User: What surface does this minibinder cover on its target, a fibronectin type-III domain-containing protein from unclassified Bacteroidota?

Target: MEEPSYREEENTVKPADKEESNADAVEWGPTSTTVTTDSITDISRTSAKAGGYVINPDDDLIITAGVCFSTESNPVAYEDDSFVLQGISDSGEGFTLNLENLAPNTLYYAKAFVAVWTWSNFGLAYGNEVTFTTGQ

Starting binder: QTEKERLKKAFSEFVREAFADLDKKLKEMKAKGMSKKELSKLISSFKEKIKEGQELLEFLLSQ

Structure prediction before any mutation:
């Protein structure tokens, strides 16, 4: 399954396709909603406190918010076992969540994310990437 | 550890399926005319489903 991407407005067109596909994969489109990724705090051997701050200027409907994380850079929301959905905020303001069951002594990459409905499309926004290392 | 990876992947697939179902429902509601109240209720129900799935995942990972 391929990750959704934003739709472009210009003449750069690829055919819509589902080469390898789950038939009902969601296609992400444009949104004005943004999120930042908080610095990671309260880092232990197997847990950490994460969060973000959502700015939602067009009052898009916030569906989920959270932090995705991985041992490789550029984690992707809703992918694989490095994905965490917590701290869902209806207001589009700050949120926090605990990352649990992490490997000890391990470098992680994390990004906040927010998924919205704009009345026309789903949108997915990522925050800046941060890193942290769990304790021994 | 492979079991934990399998559980996380299963949750990721659950979330994708839930979004696909929500997309289908939103398209149906848009075609019929959508009220803010009905939409808010649909989104709230979806959020609760995801929260319950996340709580189950966290419980299973802590075993």
């Amino acid at each position: 399954m391929e990750e959704p991407s934003y739709r472009e407005e210009e003449n750069t067109v690829k055919p819509a396709d589902k080469e390898e596909s789950n038939a009902d994969a969601v296609e992400w489109g444009p949104t004005s909603t943004t999120v930042t990724t908080d610095s990671i705090t309260d880092i232990s051997r197997t847990s950490a406190k994460a969060g973000g701050y959502v700015i939602n200027p067009d009052d898009d409907l916030i569906i989920t918010a959270g932090v995705c994380f991985s041992t490789e850079s550029n984690p992707v929301a809703y992918e694989d076992d490095s994905f965490v959905l917590q701290g869902i905020s209806d207001s589009g303001e700050g949120f926090t969540l605990n990352l649990e069951n992490l490997a000890p002594n391990t470098l992680y990459y994390a990004k906040a994310f927010v998924a919205v409905w704009t009345w026309s499309n789903f949108g997915l926004a990522y925050g800046n990437e941060v890193t942290f290392t769990t304790g021994q | 550890q492979t079991e934990k990876e399998r559980l996380k992947k299963a949750f990721s697939e659950f979330v994708r399926e839930a979004f696909a179902d929500l997309d289908k429902k939103l398209k149906e509601m848009k075609a019929k005319g959508m009220s803010k109240k009905e939409l808010s209720k649909l989104i709230s129900s979806f959020k609760e489903k995801i929260k319950e799935g996340q709580e189950l995942l966290e419980f299973l990972l802590s075993q």

Advisor: Its two helices lie across target strands bearing L61, I63, F83, L85, W117 and F122, and reach loop residues including W28, Y78, N101 and W119. The surface is largely aliphatic and aromatic, with acidic residues nearby. Every structure and effect on binding described here is computed, not measured.

User: With that binder as the parent sequence, what do K8H, V15K and Q54M do?

Advisor: Together they are expected to hurt greatly. In the parent, K8 touches target D81, V15 rests against target Y78 and F83, and Q54 hydrogen-bonds to the backbone of target L85. The mutant cannot be placed reliably, so a buried charge at 15 and a lost bond at 54 are only possible causes.

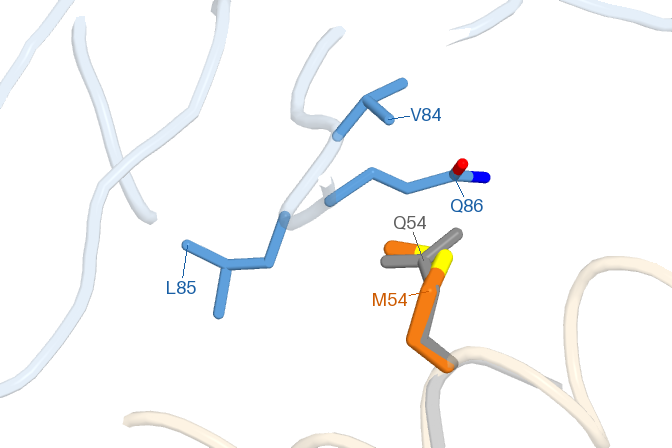
Q54M, overlaid on the parent's pose, with the old side chain gray, the new one orange and target V84, L85 and Q86 blue. Dashes in these pictures mark polar contacts in a single prediction; a bond that most other predictions lack is treated as absent in the text.

User: What about V15I with F46L?

Advisor: The calculation strongly disfavors the pair. Parent V15 meets target Y78 and F83, while F46 meets target I63. Both replacements stay hydrophobic, yet no dependable pose emerges to explain the loss.

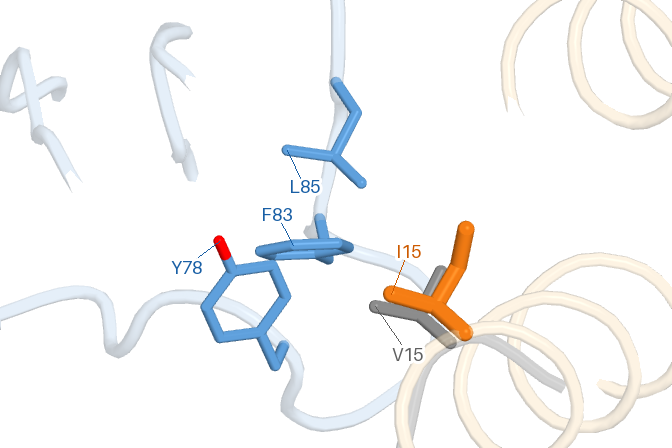
V15I, overlaid on the parent's pose, near target Y78, F83 and L85.

User: And E5L with K9Y?

Advisor: This mutant is also expected to hurt badly, and its placement is uncertain. Binder E5 has no consistent partner and K9 only grazes target D80, so the old contacts don't explain it.

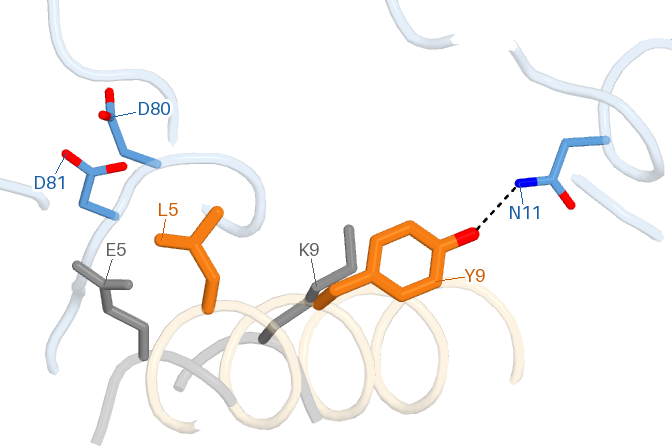
K9Y and E5L with target N11, D80 and D81.

User: How do K8Q, Q54E and L61E fare?

Advisor: They are disfavored. In the parent, these positions touch target D81, V84 and L85, and N101, respectively. Added negative charge may suit this acidic target poorly, but there is no trustworthy pose to check.

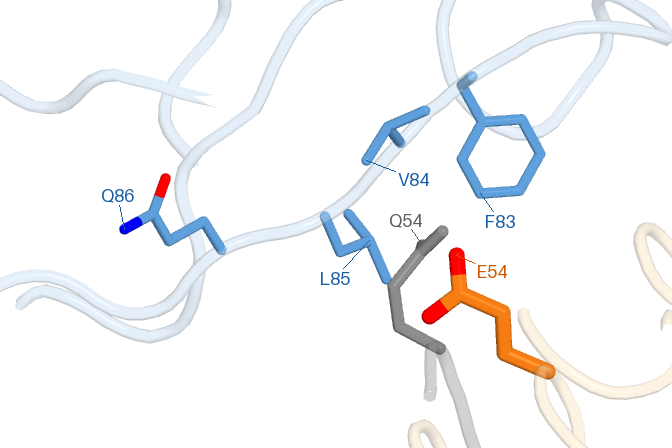
Q54E with target F83, V84, L85 and Q86.

User: What happens with F19L, K47M and E58Q?

Advisor: They are expected to help greatly, and this mutant becomes the parent sequence. The smaller L19 keeps target Y78 and F122 but gives up W28, I63 and A115. M47 lies against target T64 as well as I63, and Q58 hydrogen-bonds to target N101, which E58 only brushes. The binder shifts, and its D23 gains a hydrogen bond to target W117. Removing a charge beside hydrophobic I63 may contribute, but no mutation can be credited alone.

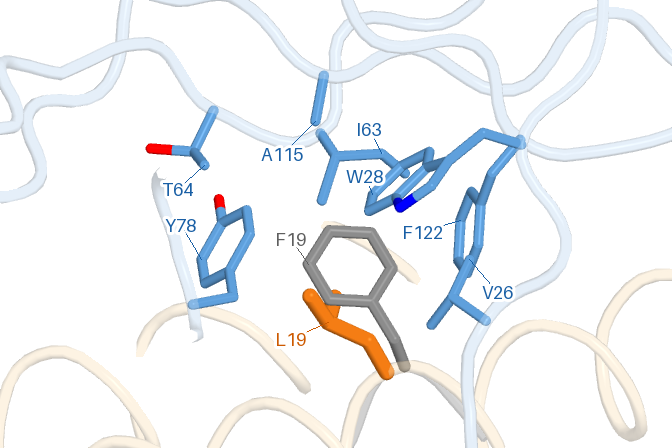
F19L among target W28, I63, Y78, A115 and F122.

User: What does K8R do alone?

Advisor: It is expected to hurt. K8 hardly reaches target S82, whereas arginine hydrogen-bonds to the backbone of target E100. However, binder D23 loses its bond to target W117, and binder K36 its salt bridge to target D59, which probably outweighs the gain.

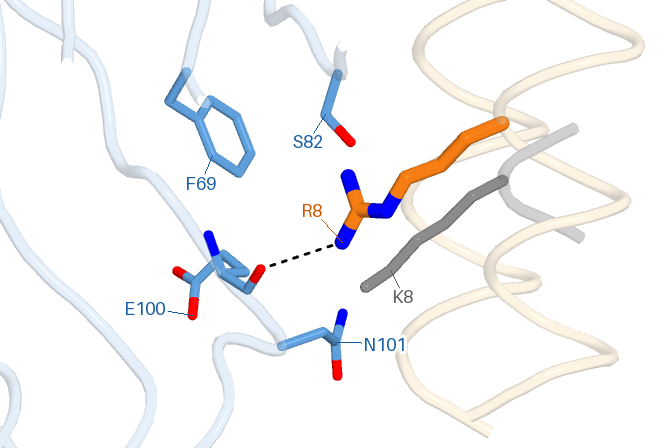
K8R with target F69, S82, E100 and N101.

User: And K30Q?

Advisor: That is strongly disfavored. K30 lies against target W117 and W119 and hydrogen-bonds to the W119 backbone. Glutamine keeps the W119 contacts but leaves W117, and binder D23 loses its bond there too. Lysine's long carbon stretch may fit these rings better.

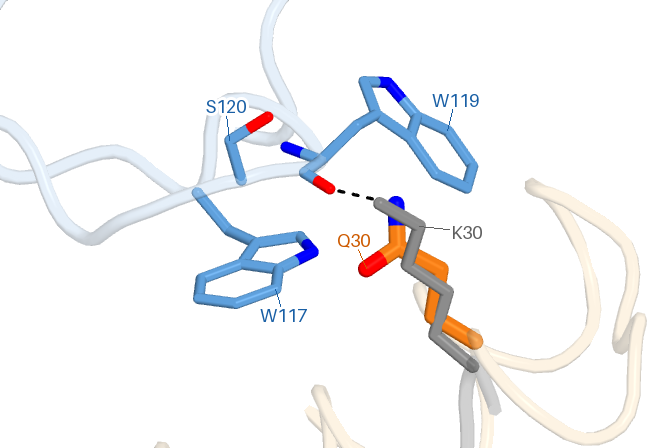
K30Q beside target W117, W119 and S120.

User: How about K8R with L39K?

Advisor: They are expected to hurt severely. Parent L39 sits against target W117 and W119, and the mutant has no reliable pose. Since K8R alone costs less, replacing that leucine with a charged residue probably adds harm.

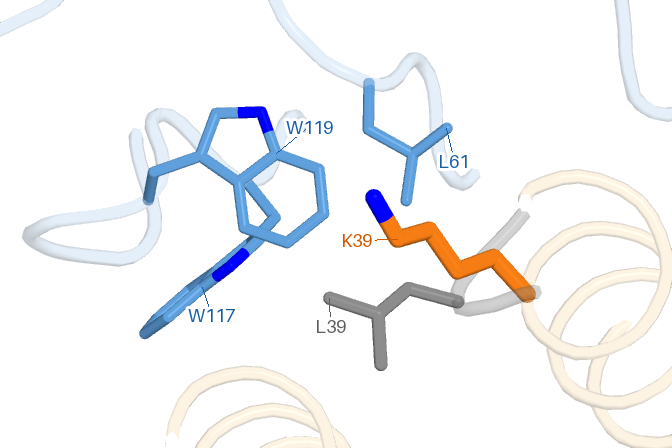
L39K with target L61, W117 and W119.

User: What is predicted for K30R?

Advisor: The calculation disfavors it heavily. Like glutamine, arginine holds target W119 but loses W117, and binder D23's bond to W117 disappears. Binder S12 and R16 also lose bonds to the target backbone. Positive charge alone seems insufficient here.

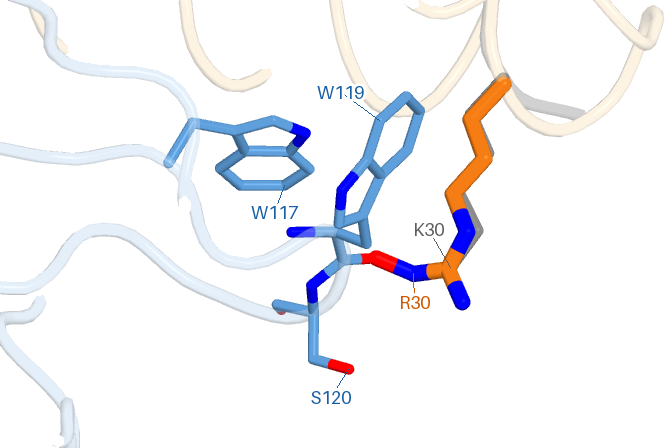
K30R beside target W117, W119 and S120.

User: What about D23F with S40K?

Advisor: The pair is favored, and both mutations enter the parent sequence. F23 gives up aspartate's bond to target W117 but keeps F122 and adds V26, W28 and I63, a nonpolar patch that plausibly suits a ring. K40 settles against target L61, which serine scarcely reaches. Binder L19 and L22 lose some packing, while L26 and K27 gain target F122. Either mutation could supply the benefit.

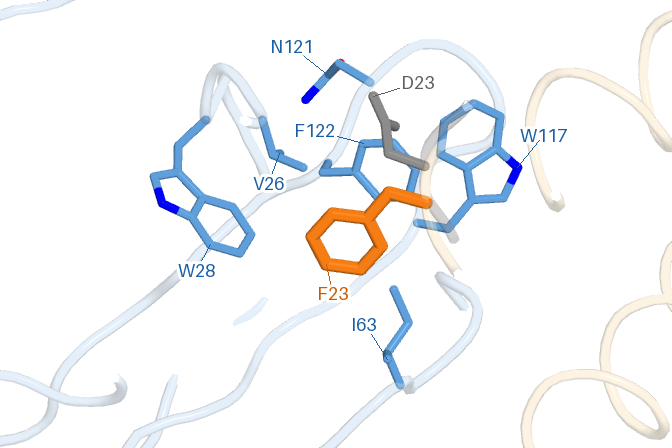
D23F among target V26, W28, I63, W117 and F122.

User: And F11H, L39F and K51H?

Advisor: This combination is expected to hurt. F39 adds target L61 and W117 to W119, and H51 engages target Q86, but H11 loses phenylalanine's contact with target F83. Binder V15 also leaves F83, and Q54 loses its bond to target L85. Those losses may dominate.

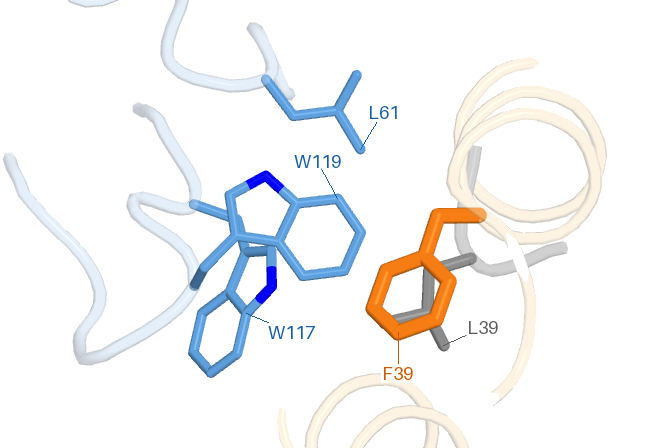
L39F with target L61, W117 and W119.

User: How does L19F with S62T fare?

Advisor: It is disfavored. The restored phenylalanine meets target I63, T64 and L85 instead of Y78, while position 62 still just skims target N101. Binder S12 loses its bond to target E79, and Q58 its backbone bond to N101, suggesting that the larger ring disturbs how the helices sit.

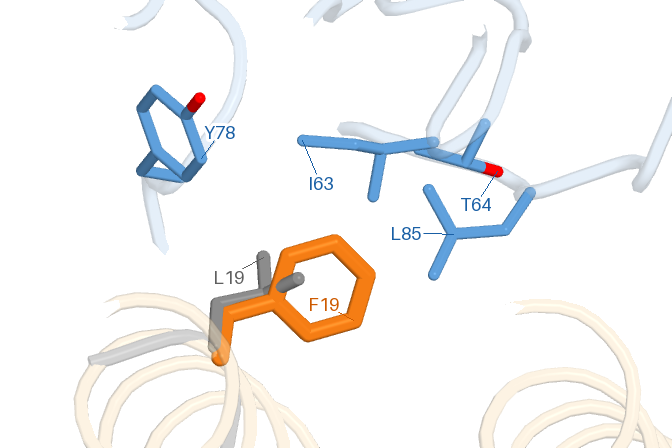
L19F among target I63, T64, Y78 and L85.

User: What does K51L do?

Advisor: It is expected to help, and it is carried forward. Lysine only brushes target L85 and Q86, whereas leucine packs against L85. With no other contacts changing, the hydrophobic pairing is the likely reason.

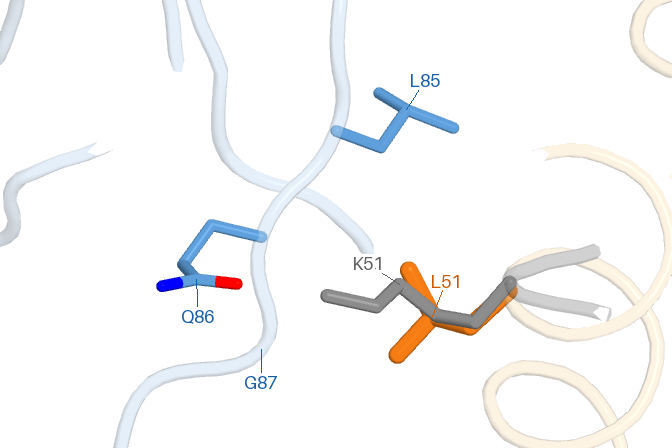
K51L beside target L85, Q86 and G87.

User: And A20F with Q54W?

Advisor: They are strongly disfavored. F20 makes fuller contact with target V26, and W54 meets target F83 and V84, but glutamine's packing and backbone bond at target L85 vanish. Binder S12 and R16 lose packing too. The added bulk apparently fails to compensate.

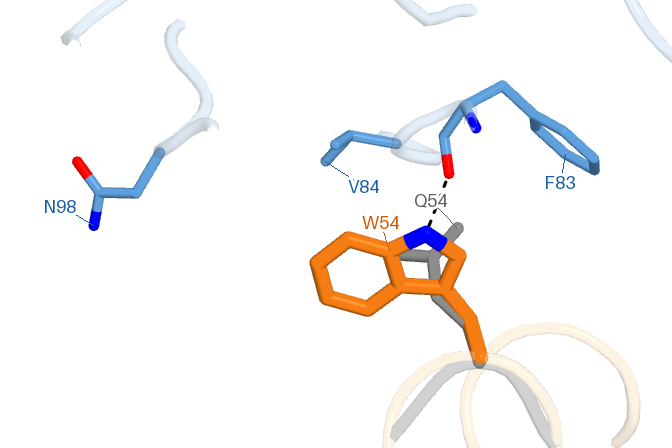
Q54W near target F83, V84 and N98, with the parent overlaid on the new pose.

User: What about K40R?

Advisor: It is expected to make little difference, so the parent keeps K40. Arginine retains target L61 and adds salt bridges to target D59 and D90. Such pairs may barely repay the cost of shedding water.

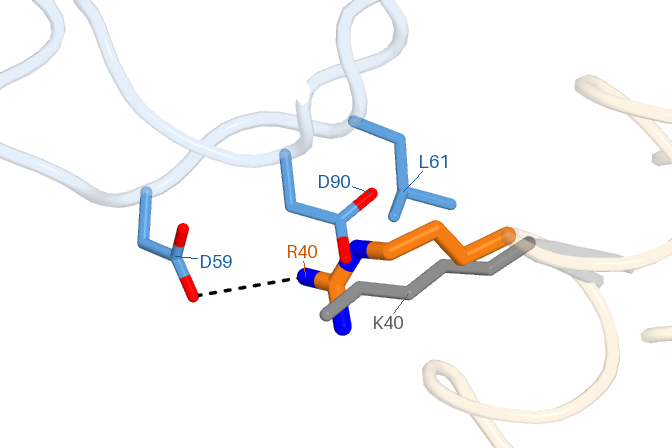
K40R with target D59, L61 and D90.

User: How about K36L with K40M?

Advisor: These are expected to hurt a great deal. Parent K36 forms a salt bridge and a backbone hydrogen bond with target D59 and touches L61 and W119, of which leucine keeps only W119. M40 still meets target L61, so position 36 is the likelier cause, although the first helix also loses packing.

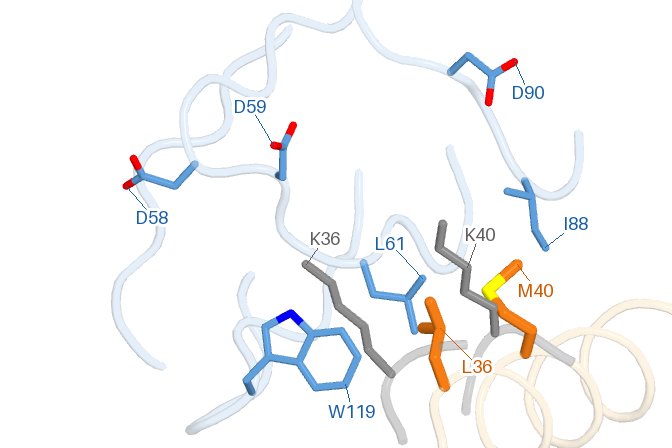
K36L and K40M with target D59, L61, D90 and W119.

User: What happens with F23I, K30H and F46L?

Advisor: The calculation disfavors them. I23 keeps target V26 and F122 but loses W28 and I63. H30 stays against target W117 and W119 without the backbone bond. Neither residue at 46 steadily touches the target, so the other two mutations offer the readier explanation.

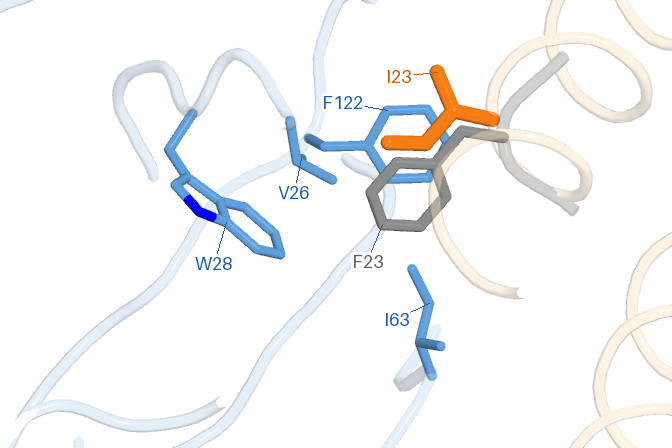
F23I among target V26, W28, I63 and F122.

User: And S12A, F23H and K30E?

Advisor: The predicted effect is about neutral, and the parent stays. A12 keeps target F83 but loses the bond to E79. H23 leaves target V26, W28 and I63, lying against W117 and F122 and hydrogen-bonding to N121. E30 trades the target W119 backbone bond for bonds to W117 and S120. This new polar network may offset the losses.

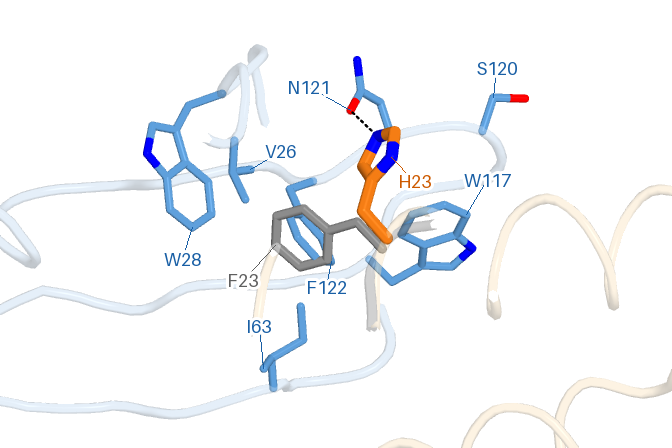
F23H with target V26, W28, I63, W117, N121 and F122.

User: What do S12V, F46L and Q54F do?

Advisor: They are expected to hurt greatly. The binder adopts a different pose: position 12 moves from target E79 and F83 to L61, position 54 moves from target V84 and L85 to W117 and W119, and L46 grazes target I63. Removing side chains that bond to the target backbone may leave the original alignment unsupported.

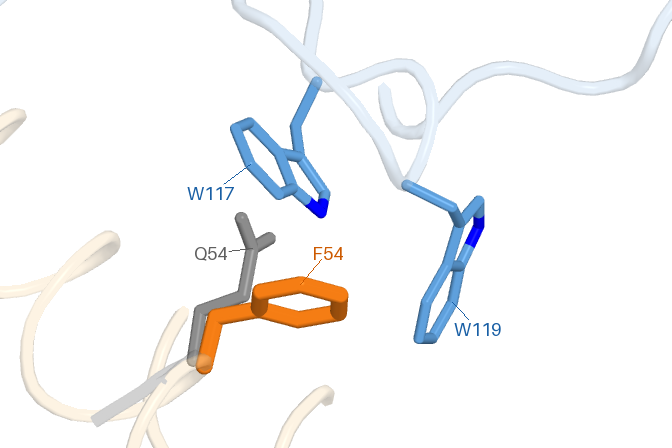
Q54F near target W117 and W119, with the parent overlaid on the new pose.

User: Which design comes out best overall?

Advisor: The one carrying F19L, D23F, S40K, K47M, L51 in place of K51, and E58Q. It is strongly favored over the start, and its interface is predicted with confidence.

Final binder: QTEKERLKKAFSEFVREALADLFKKLKEMKAKGMSKKELKKLISSFMEKILEGQELLQFLLSQ

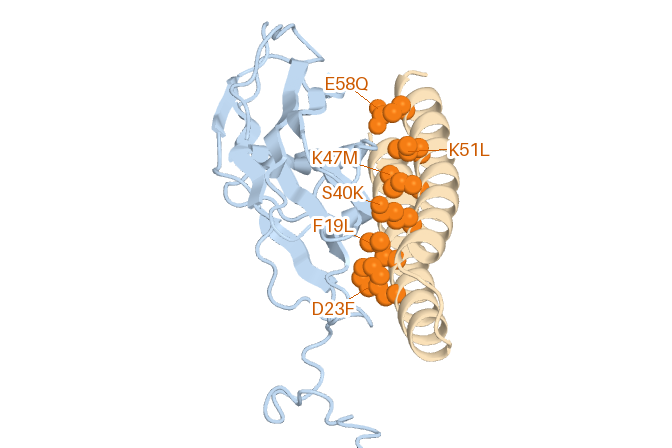
The final complex, with the target pale blue, the binder pale orange and the mutated side chains as orange spheres.

User: So what does this target want from a binder?

Advisor: The predictions favor hydrophobic side chains along its nonpolar surface: binder F11 and V15 on target F83, L19 on Y78, F23 among V26, W28, I63 and F122, L39 on W119, I43 on L61 and I63, M47 on T64, and L51 on L85. Of the gains, only leucine at 51 is isolated by a single mutation.

They also favor well-placed polar anchors: binder S12 and R16 on the target backbone around Y78 and E79, K36 on D59, Q54 on the L85 backbone, and Q58 on N101. At binder position 30, lysine beats glutamine and arginine when D23 is present, though glutamate is tolerated alongside A12 and H23. Position 40 accepts lysine or arginine about equally.

The calculation argues against arginine at binder position 8 and, less directly because the mutations come in groups, against lysine at 15 or 39, phenylalanine at 19, and replacing K36 or Q54. It generally favors extra packing that leaves the existing anchors in place or supplies new ones.